The target was a DUF370 domain-containing protein from Paenibacillus, and the binder was a nanobody (VHH).

Target sequence: MTFEAGQVLVSDQDFESAIKHKVLVHVSQNGVRQRPINTISGYNEKTITLSDGKRILREAHIFRTLTEEESKEQQ
Starting nanobody sequence: QVQLVESVGGLVQPGDSLRLSCAASGPKFSRLFVAWFRQVPGKEREFVSHISNIGRTEYADSVEGRFTISRDSAKRTVYLQMNTLAPEDTAAYYCAANYWYDARPYSPSVYDSWGQGTLVTVSS

Modelled complex:
């Protein structure tokens, strides 16, 4: 499964696919970006683990793929 | 903490099929990630197969197409159907589980719980 630009990740299937395809993820809370752009290395019922080792609560944060503009900034 | 019990293995002939089961006791079977590993004496544990909590499966290249991992929530059990067995499949088989998905499901170190192991022998 591939993701569209700016797609919000919510389900276990979303996160599992994002890990498999090494998708870059934006993480925010209350509209504010919380972490450097990163891939995801794991998940469970309550947390998402970023590839830098940081564990982020699923319920309290928005996880999404990069927009087209954000992707250009990573190049 | 989940406890895992494998079915009894067996002695079979090349070309035979065998189904292993891994019964899980403990909370939240629906959140469990389960893998099968195998080990030949003198070698490291080898990844065989993984099934995620949502039913997505992964296989080692050496068994893909011959082995099938599945889960049955009503029976709280994960199965490994092994078809077209060959002498190279002879090993102790272990089920392993944890409550998270890791990008490296093939690594034994990510699993918190392990069965006692069951011997499968395929005669040469």
């Amino acid at each position: 499964m591939t993701f569209e630009a700016g797609q919000v990740l919510v389900s276990d299937q979303d996160f599992e696919s994002a890990i498999k395809h090494k998708v870059l993820v934006h993480v925010s809370q209350n509209g504010v970006r919380q972490r450097p752009i990163n891939t995801i290395s794991g998940y469970n019922e309550k947390t998402i683990t970023l590839s830098d080792g940081k564990r982020i609560l699923r319920e309290a944060h928005i996880f999404r793929t990069l927009t087209e503009e954000e992707s250009k900034e990573q190049q | 903490q989940v406890q895992l019990v494998e079915s009894v293995g067996g002695l079979v002939q090349p070309g035979d099929s065998l189904r292993l089961s891994c019964a899980a006791s403990g909370p939240k079977f629906s959140r469990l990630f389960v893998a099968w590993f195998r080990q030949v004496p003198g070698k490291e544990r080898e990844f065989v197969s993984h099934i995620s909590n949502i039913g997505r499966t992964e296989y080692a290249d050496s068994v893909e197409g011959r082995f099938t991992i599945s889960r049955d929530s009503a029976k709280r059990t994960v199965y490994l159907q092994m078809n077209t067995l060959a002498p190279e499949d002879t090993a102790a088989y272990y089920c392993a589980a944890n409550y998270w998905y890791d990008a490296r499901p093939y690594s034994p170190s990510v699993y918190d719980s392990w069965g006692q192991g069951t011997l499968v022998t395929v005669s040469s």

All structures, contacts and effects on binding described here were computed, and none was measured. Residues were numbered sequentially along each chain as shown, not by an antibody scheme.

The first mutant carried p.Phe33Gln in CDR1. In the starting design, the current lead at this point, Phe33 packed its aromatic ring against target Tyr43. Predicted affinity rose sharply, and the mutant became the current lead. Gln33 made only slight contact with Tyr43, so the gain did not come with a larger contact at this position. Glutamine is more polar than phenylalanine and may have been better suited to a partly exposed site, but the contacts did not explain the size of the effect.

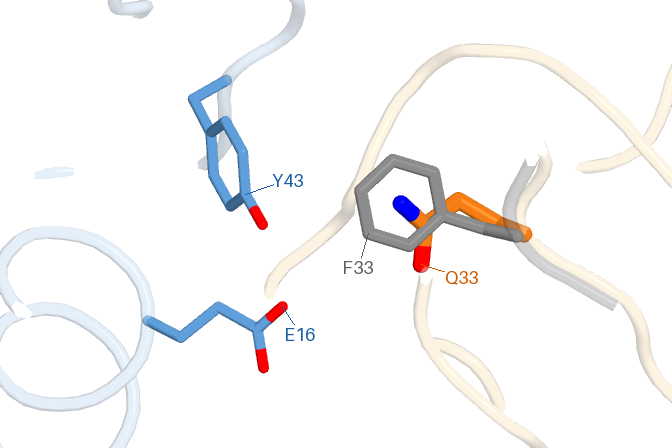
Close-up of p.Phe33Gln, with the old side chain in gray, the new one in orange and target residues Glu16 and Tyr43 in blue. Each close-up shows one of several predicted models, with close polar atoms joined by dashes; some don't hold up in repeat predictions, and the text doesn't count them.

The second mutant, p.Trp100Phe, changed CDR3. Trp100 had packed against target Tyr43, Asn44 and Arg55. With phenylalanine, predicted affinity rose again, and this mutant was carried forward as the current lead. Phe100 kept its packing on Tyr43 and Asn44, lost Arg55, and packed on Gly42 and Thr49. A smaller aromatic ring probably fitted this surface better than the bulky indole.

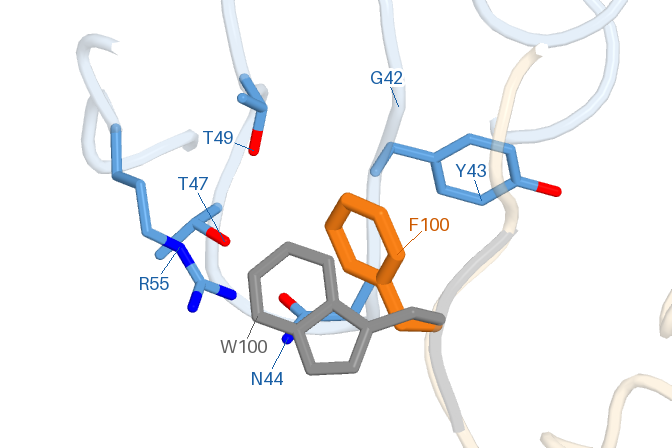
Close-up of p.Trp100Phe, with target residues Gly42, Tyr43, Asn44, Thr47, Thr49 and Arg55.

Next came p.Arg31Tyr in CDR1. Arg31 formed a salt bridge with target Asp12 and packed on target Glu45, although it also lay near the like-charged target Arg58. Predicted affinity fell sharply, and the current lead was retained. The model did not settle on a reliable placement for this mutant, so its new contacts could not be read. Tyrosine carries no positive charge to pair with Asp12, which probably contributed to the loss.

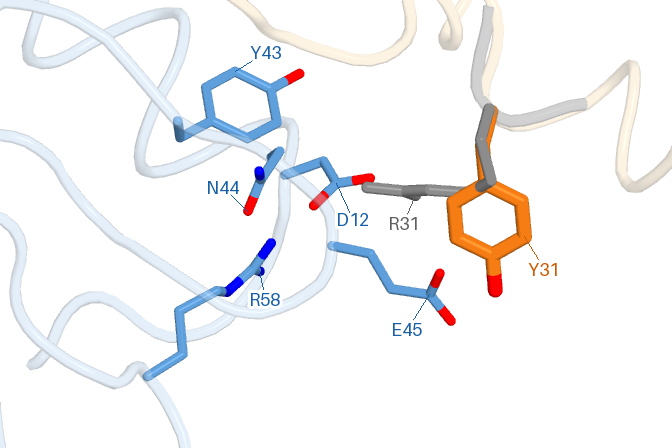
Close-up of p.Arg31Tyr, laid onto the earlier design's pose, with target residues Asp12, Tyr43, Asn44, Glu45 and Arg58.

The mutation p.Asn53Asp replaced a neutral CDR2 residue with an acidic one of similar size. Asn53 had hydrogen-bonded to target Asp12 and Tyr43. The mutant was predicted to bind far more weakly and was not adopted. Asp53 kept a hydrogen bond to Tyr43 and packed on it, but its negative charge now sat close to those of Asp12 and Glu16. Nearby, binder Arg56 lost a hydrogen bond to target Ser17 and came close to the like-charged target Lys20, while the proximity of Arg31 to target Arg58 was relieved. Repulsion between acidic groups was the likely main cost.

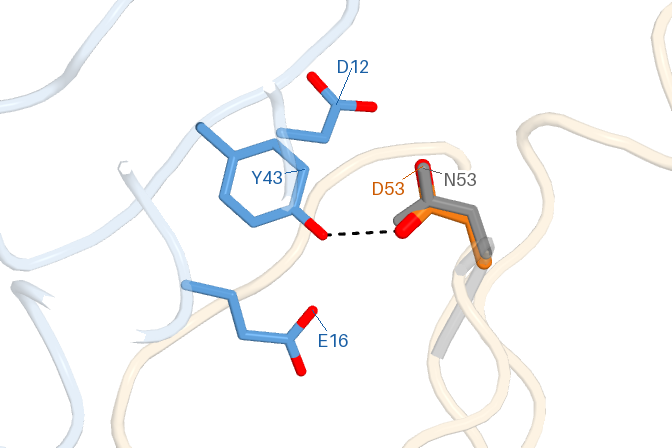
Close-up of p.Asn53Asp, with target residues Asp12, Glu16 and Tyr43.

In CDR3, p.Tyr101Asp removed a side chain that packed on target Glu16, Ile19 and Tyr43; the backbone of Tyr101 also hydrogen-bonded to the backbone of Tyr43. Predicted affinity dropped sharply, leaving the current lead in place. No dependable pose was obtained, so the fate of these contacts was unknown. Aspartate is small and negatively charged, and it could replace neither the aromatic packing nor sit comfortably near Glu16, which plausibly accounted for the fall.

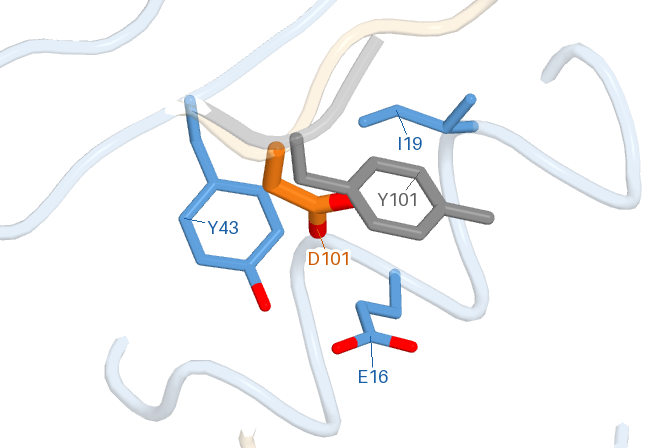
Close-up of p.Tyr101Asp, laid onto the earlier design's pose, with target residues Glu16, Ile19 and Tyr43.

A double mutant, p.Phe100Leu/p.Asp102Thr, altered two CDR3 positions. Phe100 packed on target Gly42, Tyr43, Asn44 and Thr49, whereas Asp102 made only marginal contact with target Ser41 and Gly42. The pair brought a sharp fall in predicted affinity, and the current lead stood. The model gave no trustworthy placement of either new residue. Loss of the aromatic ring may have contributed, but the two mutations could not be separated here.

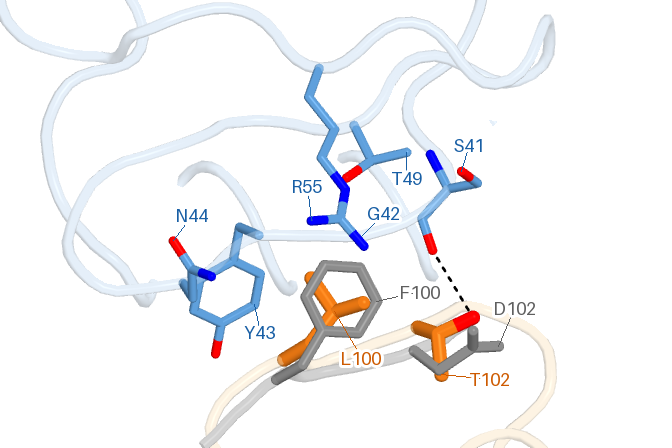
Close-up of p.Phe100Leu/p.Asp102Thr, with target residues Ser41, Gly42, Tyr43, Asn44, Thr49 and Arg55.

The single mutation p.Phe100Ala tested the same aromatic position alone, where Phe100 packed on target Gly42, Tyr43, Asn44 and Thr49. Predicted affinity fell, and the mutant was set aside. Ala100 only grazed Tyr43 and Asn44. Its methyl group was probably too small to cover the surface that the phenylalanine ring had occupied.

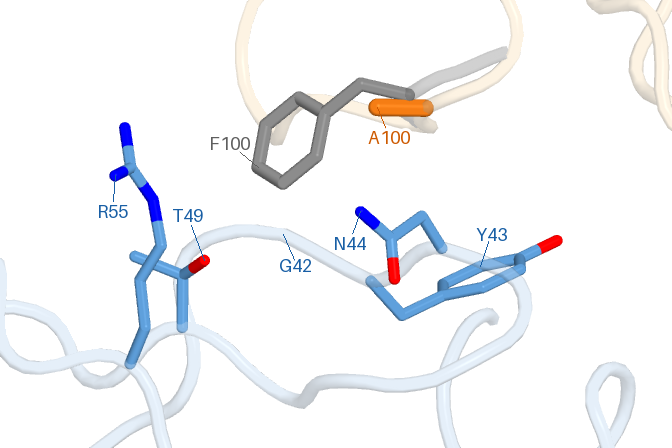
Close-up of p.Phe100Ala, with target residues Gly42, Tyr43, Asn44, Thr49 and Arg55.

With p.Arg31Gly, the CDR1 arginine that bridged to target Asp12 and packed on target Glu45 lost its side chain altogether. The predicted affinity was lower than that of the current lead, which remained unchanged. Gly31 held no lasting contact with the target. The missing charge and bulk offered a simple explanation, although the fall was less severe than with tyrosine at the same position.

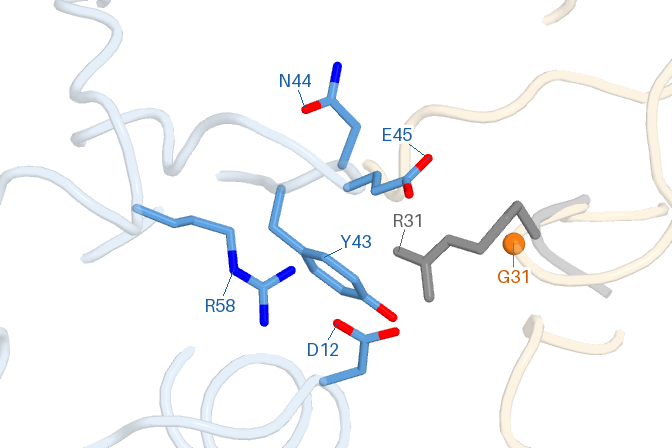
Close-up of p.Arg31Gly, with target residues Asp12, Tyr43, Asn44, Glu45 and Arg58.

The mutation p.Tyr101Lys returned to the CDR3 tyrosine packed on target Glu16, Ile19 and Tyr43, this time introducing a positive charge. Predicted affinity fell sharply, and the current lead was kept. Again the model offered no reliable pose. Although a positive charge might in principle have suited Glu16, lysine lacks an aromatic ring, and that loss probably outweighed any such benefit.

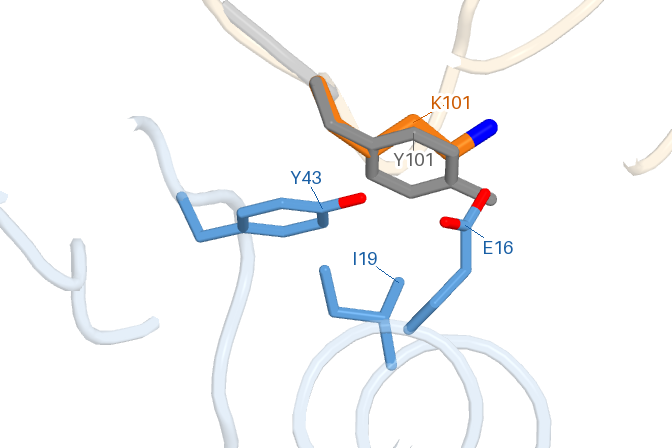
Close-up of p.Tyr101Lys, with target residues Glu16, Ile19 and Tyr43.

At CDR2 position 53, p.Asn53Leu exchanged a polar side chain for a hydrophobic one of comparable size. Asn53 hydrogen-bonded to target Asp12 and Tyr43. Predicted affinity fell, though less than with aspartate, and the mutation was not retained. Leu53 packed against the same two target residues but could not hydrogen-bond to them through its side chain, a likely reason for the decline.

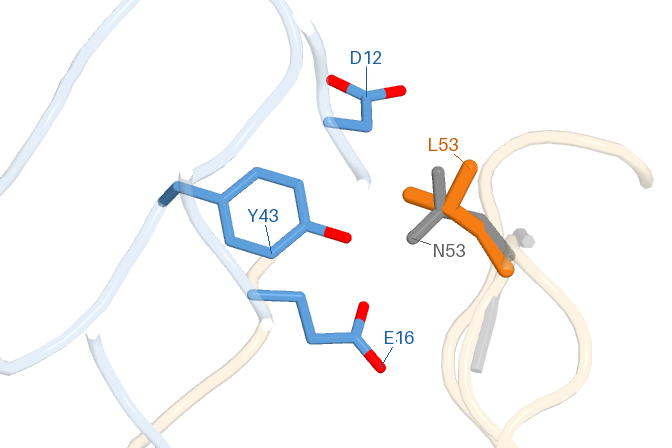
Close-up of p.Asn53Leu, with target residues Asp12, Glu16 and Tyr43.

Another CDR1 mutant, p.Arg31His, replaced the arginine that bridged to target Asp12 and packed on target Glu45. A sharp fall in predicted affinity followed, so the current lead did not change. His31 still packed on Glu45, but the salt bridge to Asp12 was gone. Histidine is shorter than arginine and often uncharged near neutral pH, so it was probably a poor substitute.

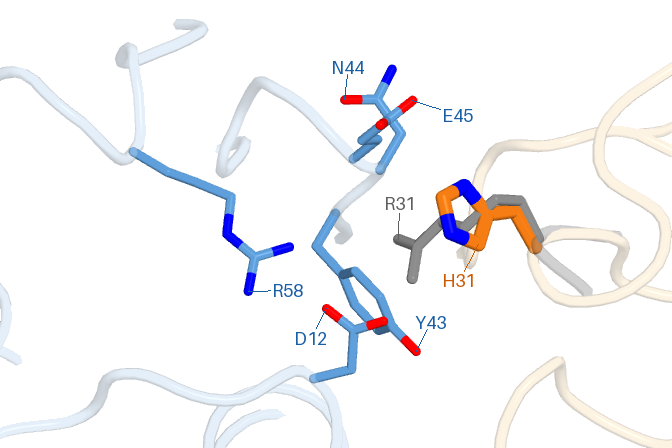
Close-up of p.Arg31His, with target residues Asp12, Tyr43, Asn44, Glu45 and Arg58.

The mutation p.Tyr101Gly stripped away the CDR3 side chain that packed on target Glu16, Ile19 and Tyr43, while leaving a backbone able to hydrogen-bond. Predicted affinity fell sharply, and the mutant was discarded. Gly101 did keep the backbone hydrogen bond to Tyr43, and binder Gln33 gained a hydrogen bond to the same residue, while Phe100 lost its packing on target Asn44. The retained backbone bond was evidently not enough in the model, which suggested that the tyrosine side chain itself mattered.

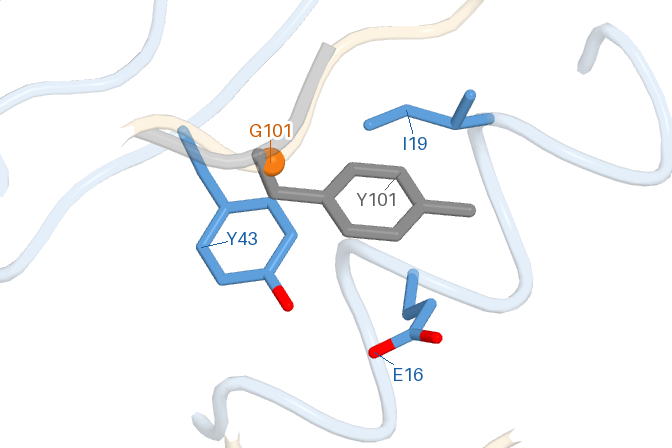
Close-up of p.Tyr101Gly, with target residues Glu16, Ile19 and Tyr43.

The double mutant p.Tyr99Val/p.Asp102Thr changed two CDR3 residues at the edge of the interface: Tyr99 lightly touched target Tyr43 and Asn44, and Asp102 did the same to target Ser41 and Gly42. Predicted affinity fell sharply, and the current lead held. Neither replacement was placed with confidence. The slight original contacts did not explain so large a loss, and the contribution of each mutation remained unresolved.

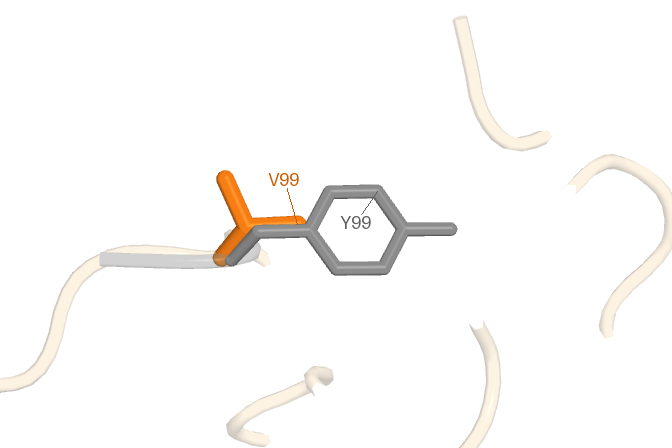
Close-up of p.Tyr99Val, where no target residue lay close enough to be drawn.

In CDR2, p.Arg56Thr replaced a long, positively charged side chain with a short, neutral, polar one. Arg56 hydrogen-bonded to target Ser17 in the current lead. Predicted affinity rose, and the mutant became the new current lead. Thr56 hydrogen-bonded to target Glu16 instead, and binder Ile54 gained packing on target Asp12. The smaller polar side chain may simply have fitted better, although exchanging one hydrogen bond for another did not fully explain the gain.

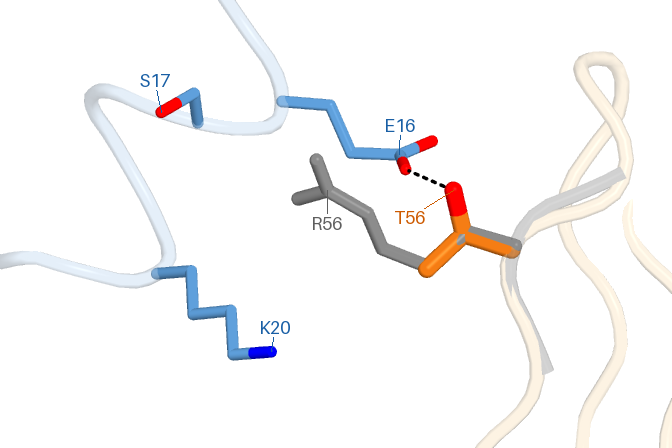
Close-up of p.Arg56Thr, with target residues Glu16, Ser17 and Lys20.

The mutant p.Arg31Asn/p.Tyr99Leu combined changes in CDR1 and CDR3. Arg31 bridged to target Asp12 and packed on target Glu45; Tyr99 made light contact with target Tyr43 and Asn44. Predicted affinity fell sharply, and the pair was rejected. Asn31 only brushed Glu45, Leu99 kept the slight contacts of its predecessor, and Ile54 lost its packing on Asp12. The missing positive charge at position 31 probably contributed, but the double mutant did not isolate its share.

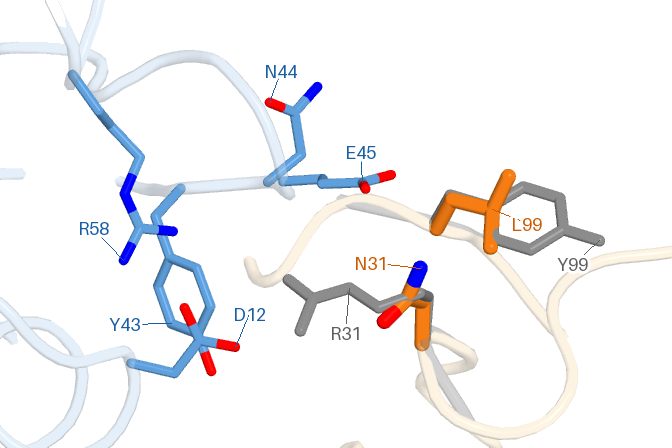
Close-up of p.Arg31Asn/p.Tyr99Leu, with target residues Asp12, Tyr43, Asn44, Glu45 and Arg58.

A conservative CDR2 mutation, p.Ile54Val, shortened a hydrophobic side chain that packed on target Asp12, Gln13 and Glu16. Predicted affinity fell, and isoleucine stayed in the current lead. Val54 packed only on Asp12. Having one carbon fewer, valine probably covered too little of this helical surface.

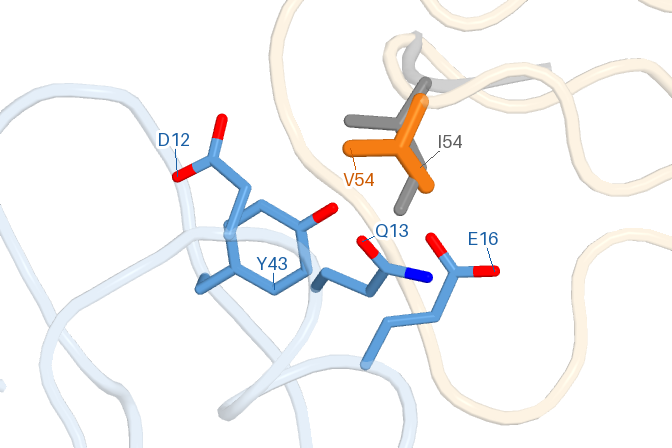
Close-up of p.Ile54Val, with target residues Asp12, Gln13, Glu16 and Tyr43.

The last mutant, p.Asn98Ser/p.Asp102Ser, changed two CDR3 positions. Asn98 had no lasting contact with the target, and Asp102 only skimmed target Ser41 and Gly42. Predicted affinity rose, and both mutations were carried forward. Ser98 remained without lasting contact and Ser102 kept the same slight ones; elsewhere, Thr56 gained packing on target Glu16 while Phe100 lost its packing on Asn44. These small shifts did not clearly explain the gain, nor could it be assigned to either mutation.

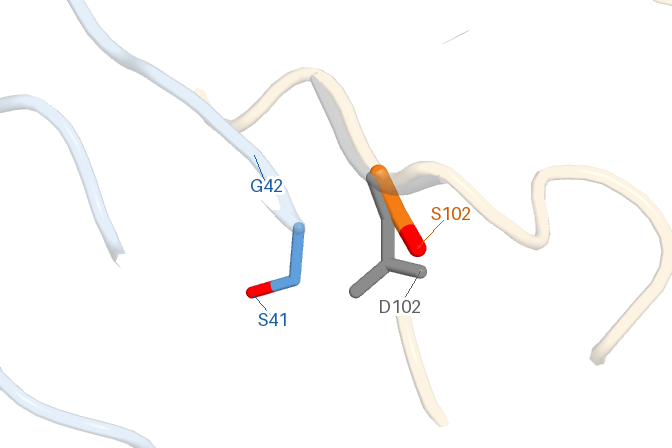
Close-up of p.Asp102Ser, with target residues Ser41 and Gly42.

This last mutant was the best design overall, with a predicted affinity far above that of the starting nanobody. It combined p.Phe33Gln, p.Trp100Phe, p.Arg56Thr, p.Asn98Ser and p.Asp102Ser, and its interface was modelled with confidence.

Final nanobody sequence: QVQLVESVGGLVQPGDSLRLSCAASGPKFSRLQVAWFRQVPGKEREFVSHISNIGTTEYADSVEGRFTISRDSAKRTVYLQMNTLAPEDTAAYYCAASYFYSARPYSPSVYDSWGQGTLVTVSS

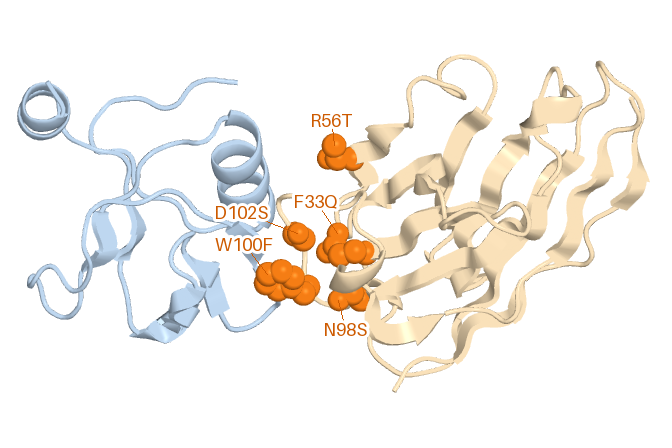
The whole final complex, with the target in pale blue, the binder in pale orange and the side chains that differ from the start shown as orange spheres.

Taken together, the predictions favored a binder that met the acidic target residues Asp12 and Glu45 with positive charge and covered Tyr43 and its neighbors with aromatic side chains. Arginine was preferred at position 31: tyrosine, glycine and histidine all lowered predicted affinity, as did asparagine when paired with p.Tyr99Leu. Position 101 called for tyrosine, since aspartate, lysine and glycine each brought a sharp fall. At position 100, phenylalanine was favored over both tryptophan and alanine; leucine was tried only alongside p.Asp102Thr.

In CDR2, position 53 favored neutral, polar asparagine, and an acidic residue there, near Asp12 and Glu16, was best avoided. Position 54 favored isoleucine over the shorter valine, and position 56 favored threonine over arginine. Glutamine was strongly preferred to phenylalanine at position 33, for reasons the contacts left open. Position 102 was less certain: threonine appeared only in double mutants that fell and serine only in one that rose. Lys28, which bridged to Glu45, Ser52, which hydrogen-bonded to Glu16, and Ala103, whose backbone hydrogen-bonded to the backbone of Ser41, were never varied; keeping them was reasonable, but their importance was untested.